# Reading a minibinder's interface with a CopG family protein

A methionine sits on a helix in the middle of this binding site, with hydrophobic neighbours beside it and charged side chains around them. It belongs to the target, a ribbon-helix-helix protein of the CopG family from Gammaproteobacteria. The binder is a helical protein of 78 residues.

Target sequence: MGHPKDWKYLRLKIDEDLIEQIDNIANTRGEQKADVVGETVDHLVQSRADGSASKRYFSSPESAAYKGIWIKPETYKTVCMLSDTDDQNPSRVIYTAIVRFLEDPSAK

Starting binder sequence: SLQEIREELLEIATKFAKRYAKGATLEEAEEKVRKDRPYIMRFISNLFGRRFSPEELKKFFALFFDFLLEKVKEEYSQ

Predicted complex (target, then binder):
Amino acid sequence: MGHPKDWKYLRLKIDEDLIEQIDNIANTRGEQKADVVGETVDHLVQSRADGSASKRYFSSPESAAYKGIWIKPETYKTVCMLSDTDDQNPSRVIYTAIVRFLEDPSAK
Amino acid sequence: SLQEIREELLEIATKFAKRYAKGATLEEAEEKVRKDRPYIMRFISNLFGRRFSPEELKKFFALFFDFLLEKVKEEYSQ
Repeated sequence: MGHPKDWKYLRLKIDEDLIEQIDNIANTRGEQKADVVGETVDHLVQSRADGSASKRYFSSPESAAYKGIWIKPETYKTVCMLSDTDDQNPSRVIYTAIVRFLEDPSAK
Repeated sequence: SLQEIREELLEIATKFAKRYAKGATLEEAEEKVRKDRPYIMRFISNLFGRRFSPEELKKFFALFFDFLLEKVKEEYSQ
């Protein structure tokens, strides 16, 4: 499947189940997976707007496989900005964004 | 408080400046900041947008960019 040349390719250590849930959301909404990943990152940043709840970061399971994922430039810049703000590596930012999005009933 | 928000903006700007100050010259770094302005504005809006009015956010954008450009300049003073 083709993609614009300016997108970023990342290898993300992540549970297959979580990737499948993202794929299902994309299919149900008629969106690309990259759009849904962008929504998860925006959701993570917005969760801090209340000033209270969302500085906890998660680590992927040590047994999880690496998955290649294409990231839109806008999403990648937001990931880097949040990574700088919270002193967390970009992979942990993306993983946490996905986990937080999927555990939030109102986001789906 | 507004003083706490000002301090938070300065802290974030200081961290961002290290990323932007990787070019050979100050002018290159300032160009990267200018190109990223829409992304930075979106990021700041998402961090503070529920707590503050659009007019307050406009002031926060202006303040943040002043801090960021000053901190970038400081990186090149060494």

All structures and binding changes are a prediction model's assessment of each variant's interface, not measurements.

The binder's first helix lies along the target from Cys80 to Asp87. Its second helix spans two target stretches, Asp42 to Asp50 and Glu74 to Leu82, and both helices touch the central Met81. Each variant is compared with the working design, the best so far, which is initially the starting sequence.

## Lys15Gly/Asp36Ile

On binder helix 1, Lys15 rests against target Asp84, hydrogen-bonds to the Thr85 backbone and forms a salt bridge with Asp87. On helix 2, Asp36 pairs with target Lys77. What happens when they become glycine and isoleucine?

The variant scores far below the working design, and the model cannot place it reliably. Lost charge pairs or a helix loosened by glycine could be responsible.

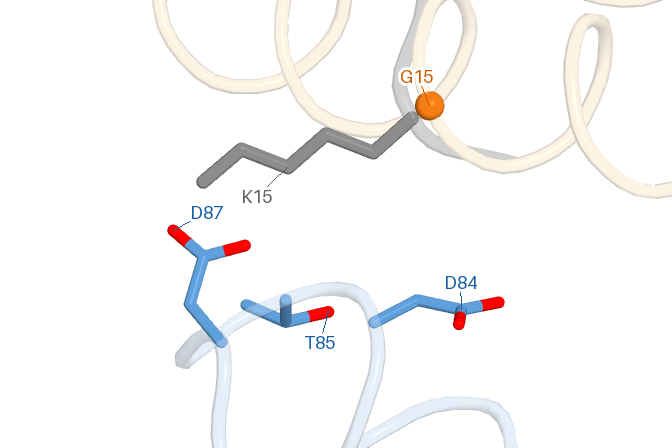
Lys15Gly laid onto the earlier pose, with the old side chain gray, the new residue orange, and target Asp84, Thr85 and Asp87 blue. Here and below, any dashes link polar atoms that lie close in one sampled model; the text counts only contacts that most of the models share.

## Asp36Pro/Ile40Met

Binder Asp36 pairs with target Lys77, and Ile40, one turn along, touches target Met81. How do proline and methionine fare there?

Together they are predicted to be very damaging, leaving no dependable binding arrangement. Proline lacks the backbone hydrogen that a helix needs and may distort helix 2, though methionine could also contribute.

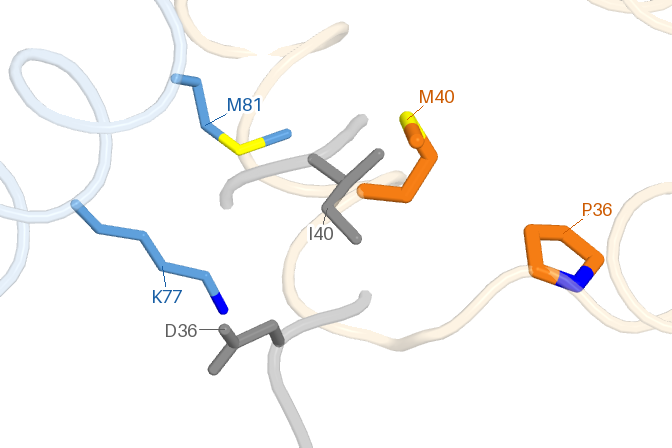
Asp36Pro/Ile40Met with target Lys77 and Met81.

## Ile40Leu

Does it matter if binder Ile40, lying against target Met81, becomes its isomer leucine?

The substitution is predicted to be tolerated, with no gain to carry forward. Leucine still meets Met81, although binder Lys15 and Arg19 lose their packing against target Asp84 and Cys80, respectively. A similar hydrophobic volume seems to suffice.

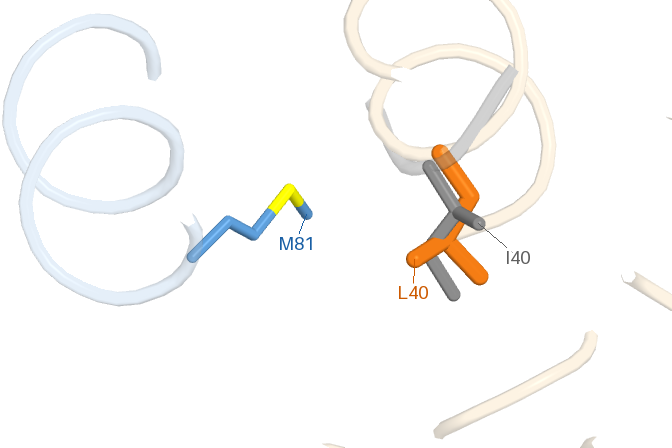
Ile40Leu with target Met81.

## Phe16Tyr/Arg19Leu

On binder helix 1, Phe16 covers target Met81 and Asp84, while Arg19 touches target Cys80 and forms a salt bridge with Asp84. What follows from tyrosine and leucine in their places?

This variant is much less likely to bind, by the model, and its position on the target is uncertain. Leucine cannot form the salt bridge, a plausible cause, but the effect of tyrosine's added hydroxyl cannot be separated out.

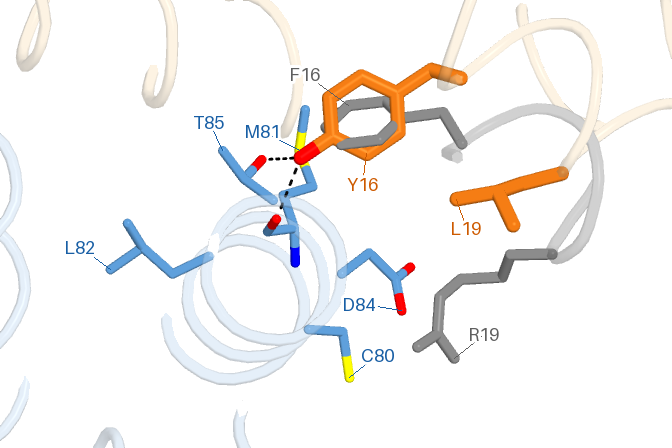
Phe16Tyr/Arg19Leu with target Cys80, Met81, Leu82, Asp84 and Thr85.

## Phe16Arg/Ile40Ala

Binder Phe16 and Ile40 approach target Met81 from different helices, and Phe16 also reaches target Asp84. What if they become arginine and alanine?

The pair is expected to hurt badly, and no convincing complex emerges. Adding a charge on one side of Met81 while shrinking its partner on the other probably spoils its hydrophobic surroundings.

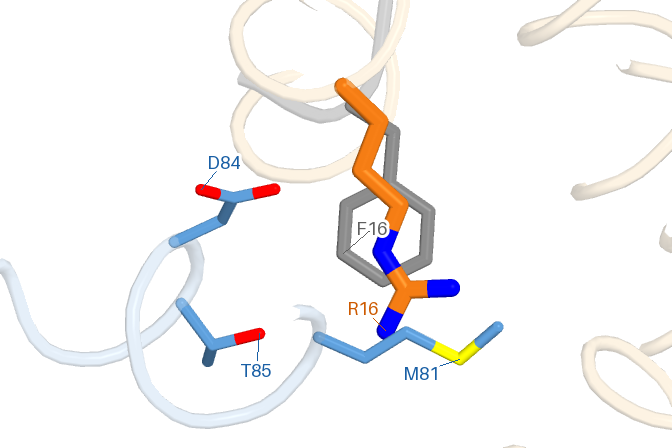
Phe16Arg laid onto the earlier pose, with target Met81, Asp84 and Thr85.

## Arg19Glu/Leu47Ala

Binder Arg19 engages target Cys80 and Asp84, while Leu47 on helix 2 leans on target Val45 and Arg48. How does the design respond to glutamate and alanine?

It scores far below the working design and has no trustworthy pose. Glutamate would be expected to repel Asp84, and alanine may leave a gap by Val45. Either could explain the drop.

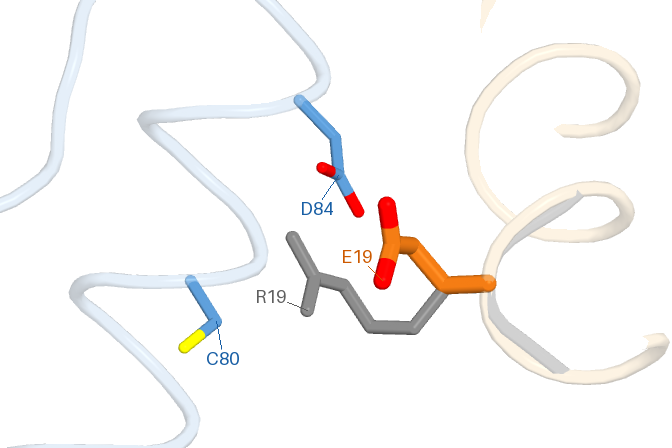
Arg19Glu laid onto the earlier pose, with target Cys80 and Asp84.

## Arg19Lys

What happens when binder Arg19, the partner of target Cys80 and Asp84, becomes lysine?

The variant scores about level with the working design, which stays unchanged. Lysine keeps the salt bridge and packs against Asp84 instead of Cys80, while binder Lys15 loses its own Asp84 contact. The positive charge appears to matter more than the group carrying it.

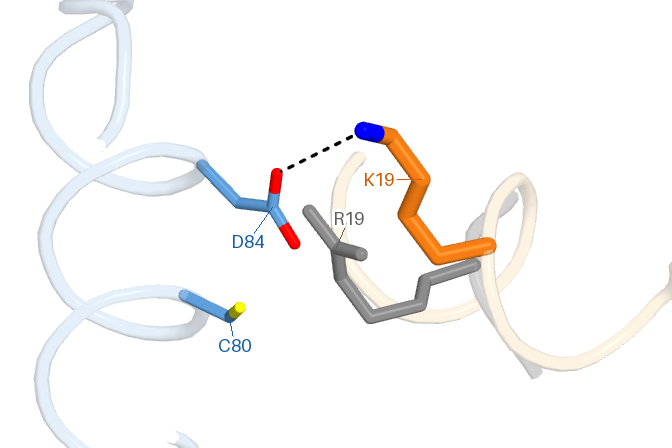
Arg19Lys with target Cys80 and Asp84.

## Lys15His

Binder Lys15 reaches target Asp84, Thr85 and Asp87. What does histidine, with its shorter, mostly neutral side chain, do here?

It is predicted to be damaging. The binder adopts a different pose, in which His15 lies against target Phe58, Tyr95 and Val99 and hydrogen-bonds to Tyr95 and the Ser59 backbone. The ring may fit the original site poorly, and new contacts elsewhere need not mean a better interface.

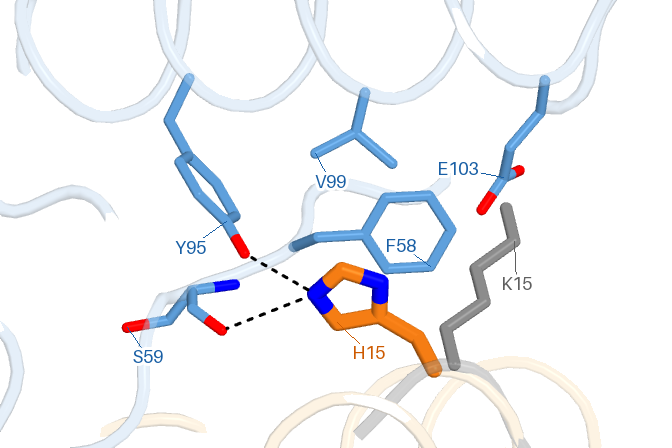
Lys15His, with the old binder laid onto the new pose beside target Phe58, Ser59, Tyr95, Val99 and Glu103.

## Phe43Val/Arg51Ala

On binder helix 2, Phe43 spans target Val45, Met81 and Leu82, while Arg51 touches target Ala49 and hydrogen-bonds to its backbone. What is the effect of valine and alanine?

The combination is expected to hurt severely. Val43 reaches only Met81, and Ala51 makes no lasting contact. Nearby contacts rearrange, with binder Tyr39 meeting Met81 and binder Asn46 shifting toward Ala49. Valine is probably too small to link the two target helices, though losing Arg51 may matter too.

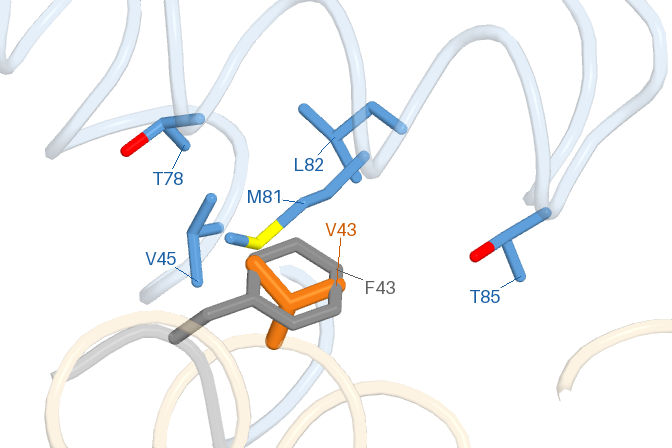
Phe43Val with target Val45, Thr78, Met81, Leu82 and Thr85.

## Phe16Val/Phe67Leu

Binder Phe16 touches target Met81 and Asp84, whereas Phe67 on helix 3 has no persistent target contact. What if these rings give way to valine and leucine?

The pair is predicted to be advantageous, and this variant becomes the working design. Val16 keeps only the Met81 contact. Binder Arg19 now packs against Asp84 and binder Asn46 hydrogen-bonds to target Asp42, while some packing on target Arg48 and Ala49 disappears. Valine may make room for Arg19, or Leu67 may alter how the binder's helices settle together.

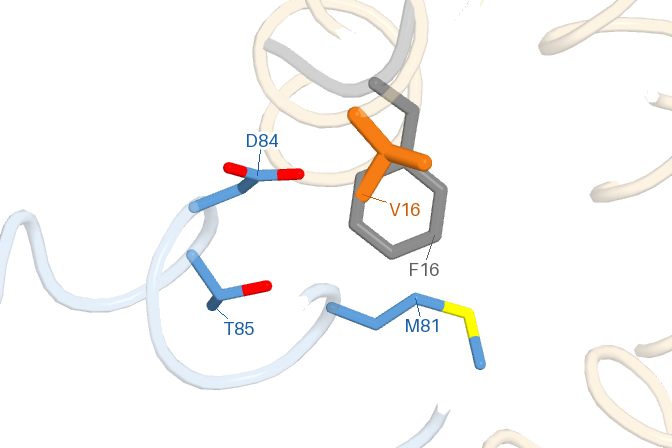
Phe16Val with target Met81, Asp84 and Thr85.

## Val16Phe/Tyr76Val

Binder Val16 now touches target Met81, and Tyr76 on helix 3 has no regular partner on the target. How does restoring phenylalanine at 16, with valine at 76, compare?

The changes are predicted to be tolerated but are not kept. Phe16 reaches target Asp84 again, Val76 stays off the interface, and binder Asn46 loses its bond to target Asp42. Unless their effects cancel, neither substitution seems to matter much.

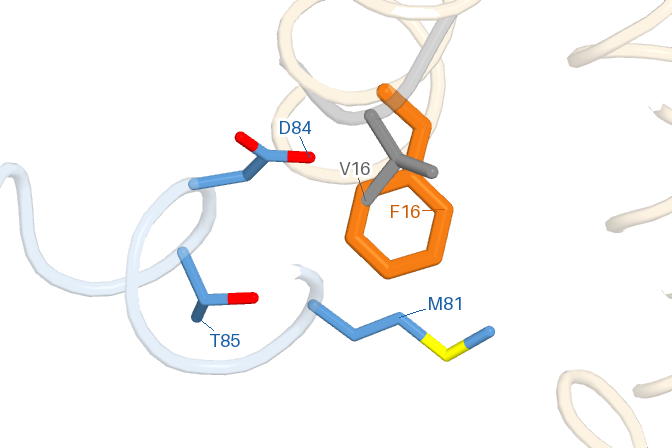
Val16Phe with target Met81, Asp84 and Thr85.

## Val16Phe

What if binder Val16, beside target Met81, returns to phenylalanine with no other change?

The variant scores about the same, so the working design retains valine. The ring again touches target Met81 and Asp84, and the hydrogen bond to target Asp42 again disappears. Since either residue serves at 16, the earlier gain probably owes more to Phe67Leu, an effect that direct target contacts do not explain.

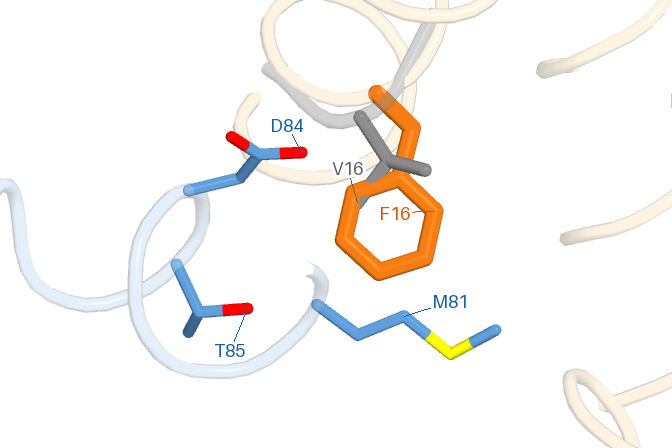
Val16Phe alone, with target Met81, Asp84 and Thr85.

## Arg19Leu/Tyr39Ile

Binder Arg19 lies against target Cys80 and pairs with Asp84, while Tyr39 on helix 2 rests on target Glu74 and Lys77. How do leucine and isoleucine perform?

By the model, this variant is far less likely to bind. Leu19 touches target Cys80 and Met81, but the salt bridge is gone, and binder Ile12 leaves target Thr85. Ile39 keeps both of tyrosine's partners, which points toward the lost charge as the cause without proving it.

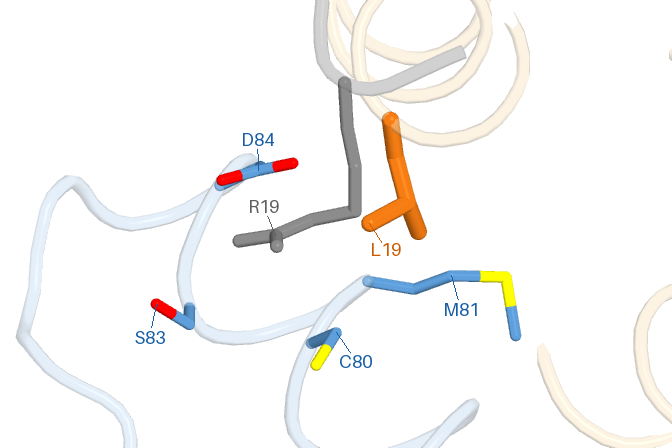
Arg19Leu with target Cys80, Met81, Ser83 and Asp84.

## Asn46Leu

On binder helix 2, Asn46 hydrogen-bonds to target Asp42 and Gln46 and sits against Val45 and Gln46. What comes of leucine, similar in size but nonpolar?

The substitution is expected to help, and it joins the working design. Leu46 packs against all three target residues without the hydrogen bonds, and binder Tyr39 gains contact with target Pro73. Leucine probably extends the hydrophobic patch around Val45, whereas asparagine's bonds may offer little over those it could make with water.

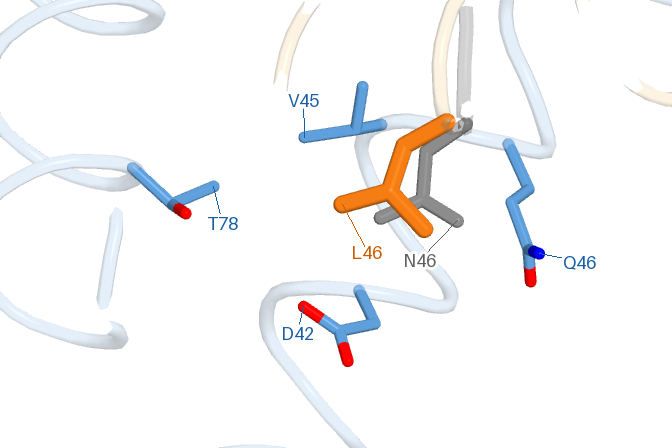
Asn46Leu with target Asp42, Val45, Gln46 and Thr78.

## Lys15Leu

In the working design, binder Lys15 touches target Asp84 and Thr85 and hydrogen-bonds to the Thr85 backbone. What does leucine do at this position?

It is predicted to be tolerated, with no advantage, so lysine stays. Leu15 retains only the packing against Thr85. The charge and hydrogen bond appear dispensable in this design, and an aliphatic chain may suit the spot better than histidine's ring.

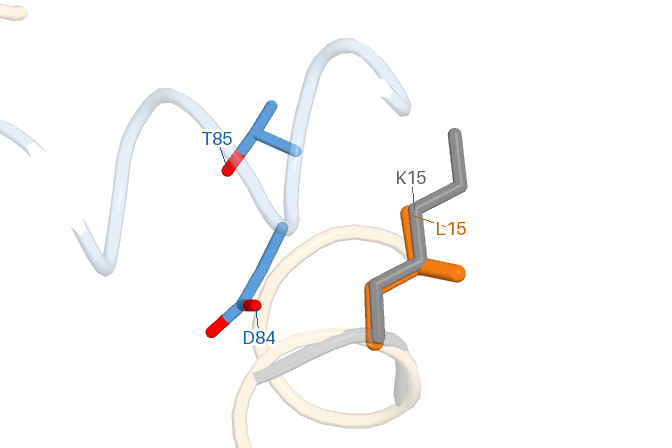
Lys15Leu with target Asp84 and Thr85.

## Tyr39Met/Phe43Ile

Binder Tyr39 covers target Pro73, Glu74 and Lys77, and binder Phe43 meets target Val45, Met81 and Leu82. What happens with methionine and isoleucine?

The variant scores far below the working design, with no reliable placement on the target. Hydrophobic character alone seems insufficient, and at least one of these positions may need the breadth of an aromatic ring.

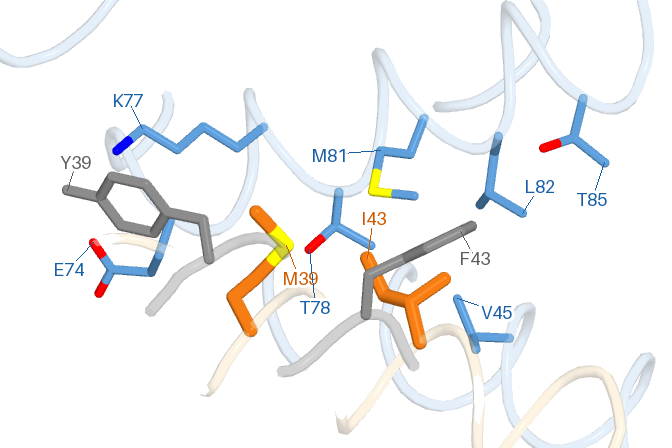
Tyr39Met/Phe43Ile with target Val45, Glu74, Lys77, Thr78, Met81, Leu82 and Thr85.

## Val16Gln/Ser45Thr

Binder Val16 rests on target Met81, while Ser45 on helix 2 makes no sustained target contact. How do glutamine and threonine fare?

They are expected to hurt and are not kept. Gln16 still touches Met81 and adds hydrogen bonds to its backbone and to target Thr85, while Thr45 stays off the target. Binder Lys15 and Tyr39 lose target Asp84 and Pro73, respectively. Burying a polar amide may cost more than its bonds repay, although threonine could also unsettle helix 2.

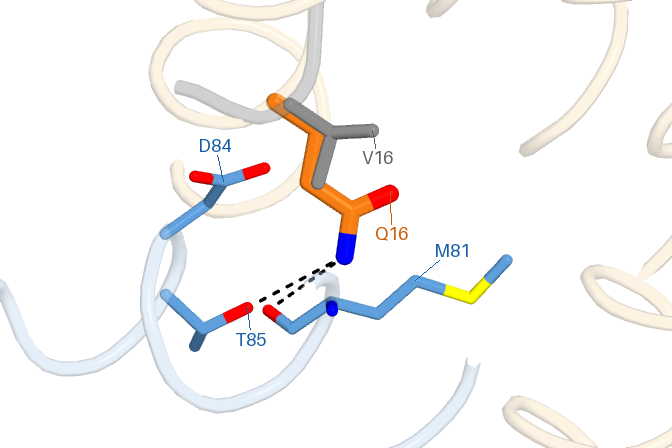
Val16Gln with target Met81, Asp84 and Thr85.

## Phe16Val/Asn46Leu/Phe67Leu

The best design overall carries these three substitutions and, by the model, is far more likely to bind than the start. Its interface is predicted with confidence.

Final binder sequence: SLQEIREELLEIATKVAKRYAKGATLEEAEEKVRKDRPYIMRFISLLFGRRFSPEELKKFFALFFDLLLEKVKEEYSQ

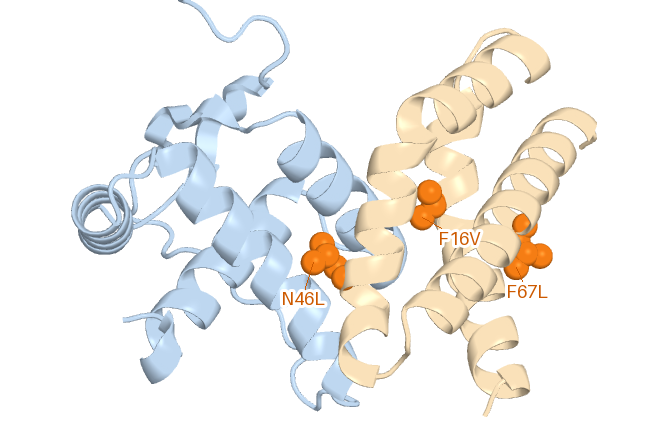
The final complex, with the target pale blue, the binder pale orange, and the side chains that differ from the start as orange spheres.

## What this target wants from a binder

The predictions favor a hydrophobic centre over target Val45, Met81 and Leu82. On the binder, that means phenylalanine at 43, leucine rather than asparagine at 46, valine or phenylalanine at 16, and isoleucine or leucine at 40. Away from the interface, leucine at 67 probably helps indirectly.

Around this centre, they favor complementary charges, most clearly arginine or lysine at binder position 19 facing target Asp84. The best design also pairs binder Asp36, Arg42 and Arg50 with target Lys77, Asp42 and Asp50, respectively, and retains its own Tyr39, Leu47 and Arg51. Support for binder positions 36, 39, 43, 47 and 51 comes only from paired substitutions, and 42 and 50 are untested. Position 15 accepts lysine or leucine.

The predictions disfavor histidine at binder position 15. With less certainty about each individual substitution, they also argue against removing the positive charge at 19, placing arginine or glutamine at 16, giving up the rings at 39 and 43, trimming contact residues to alanine, and putting glycine or proline into the binding helices.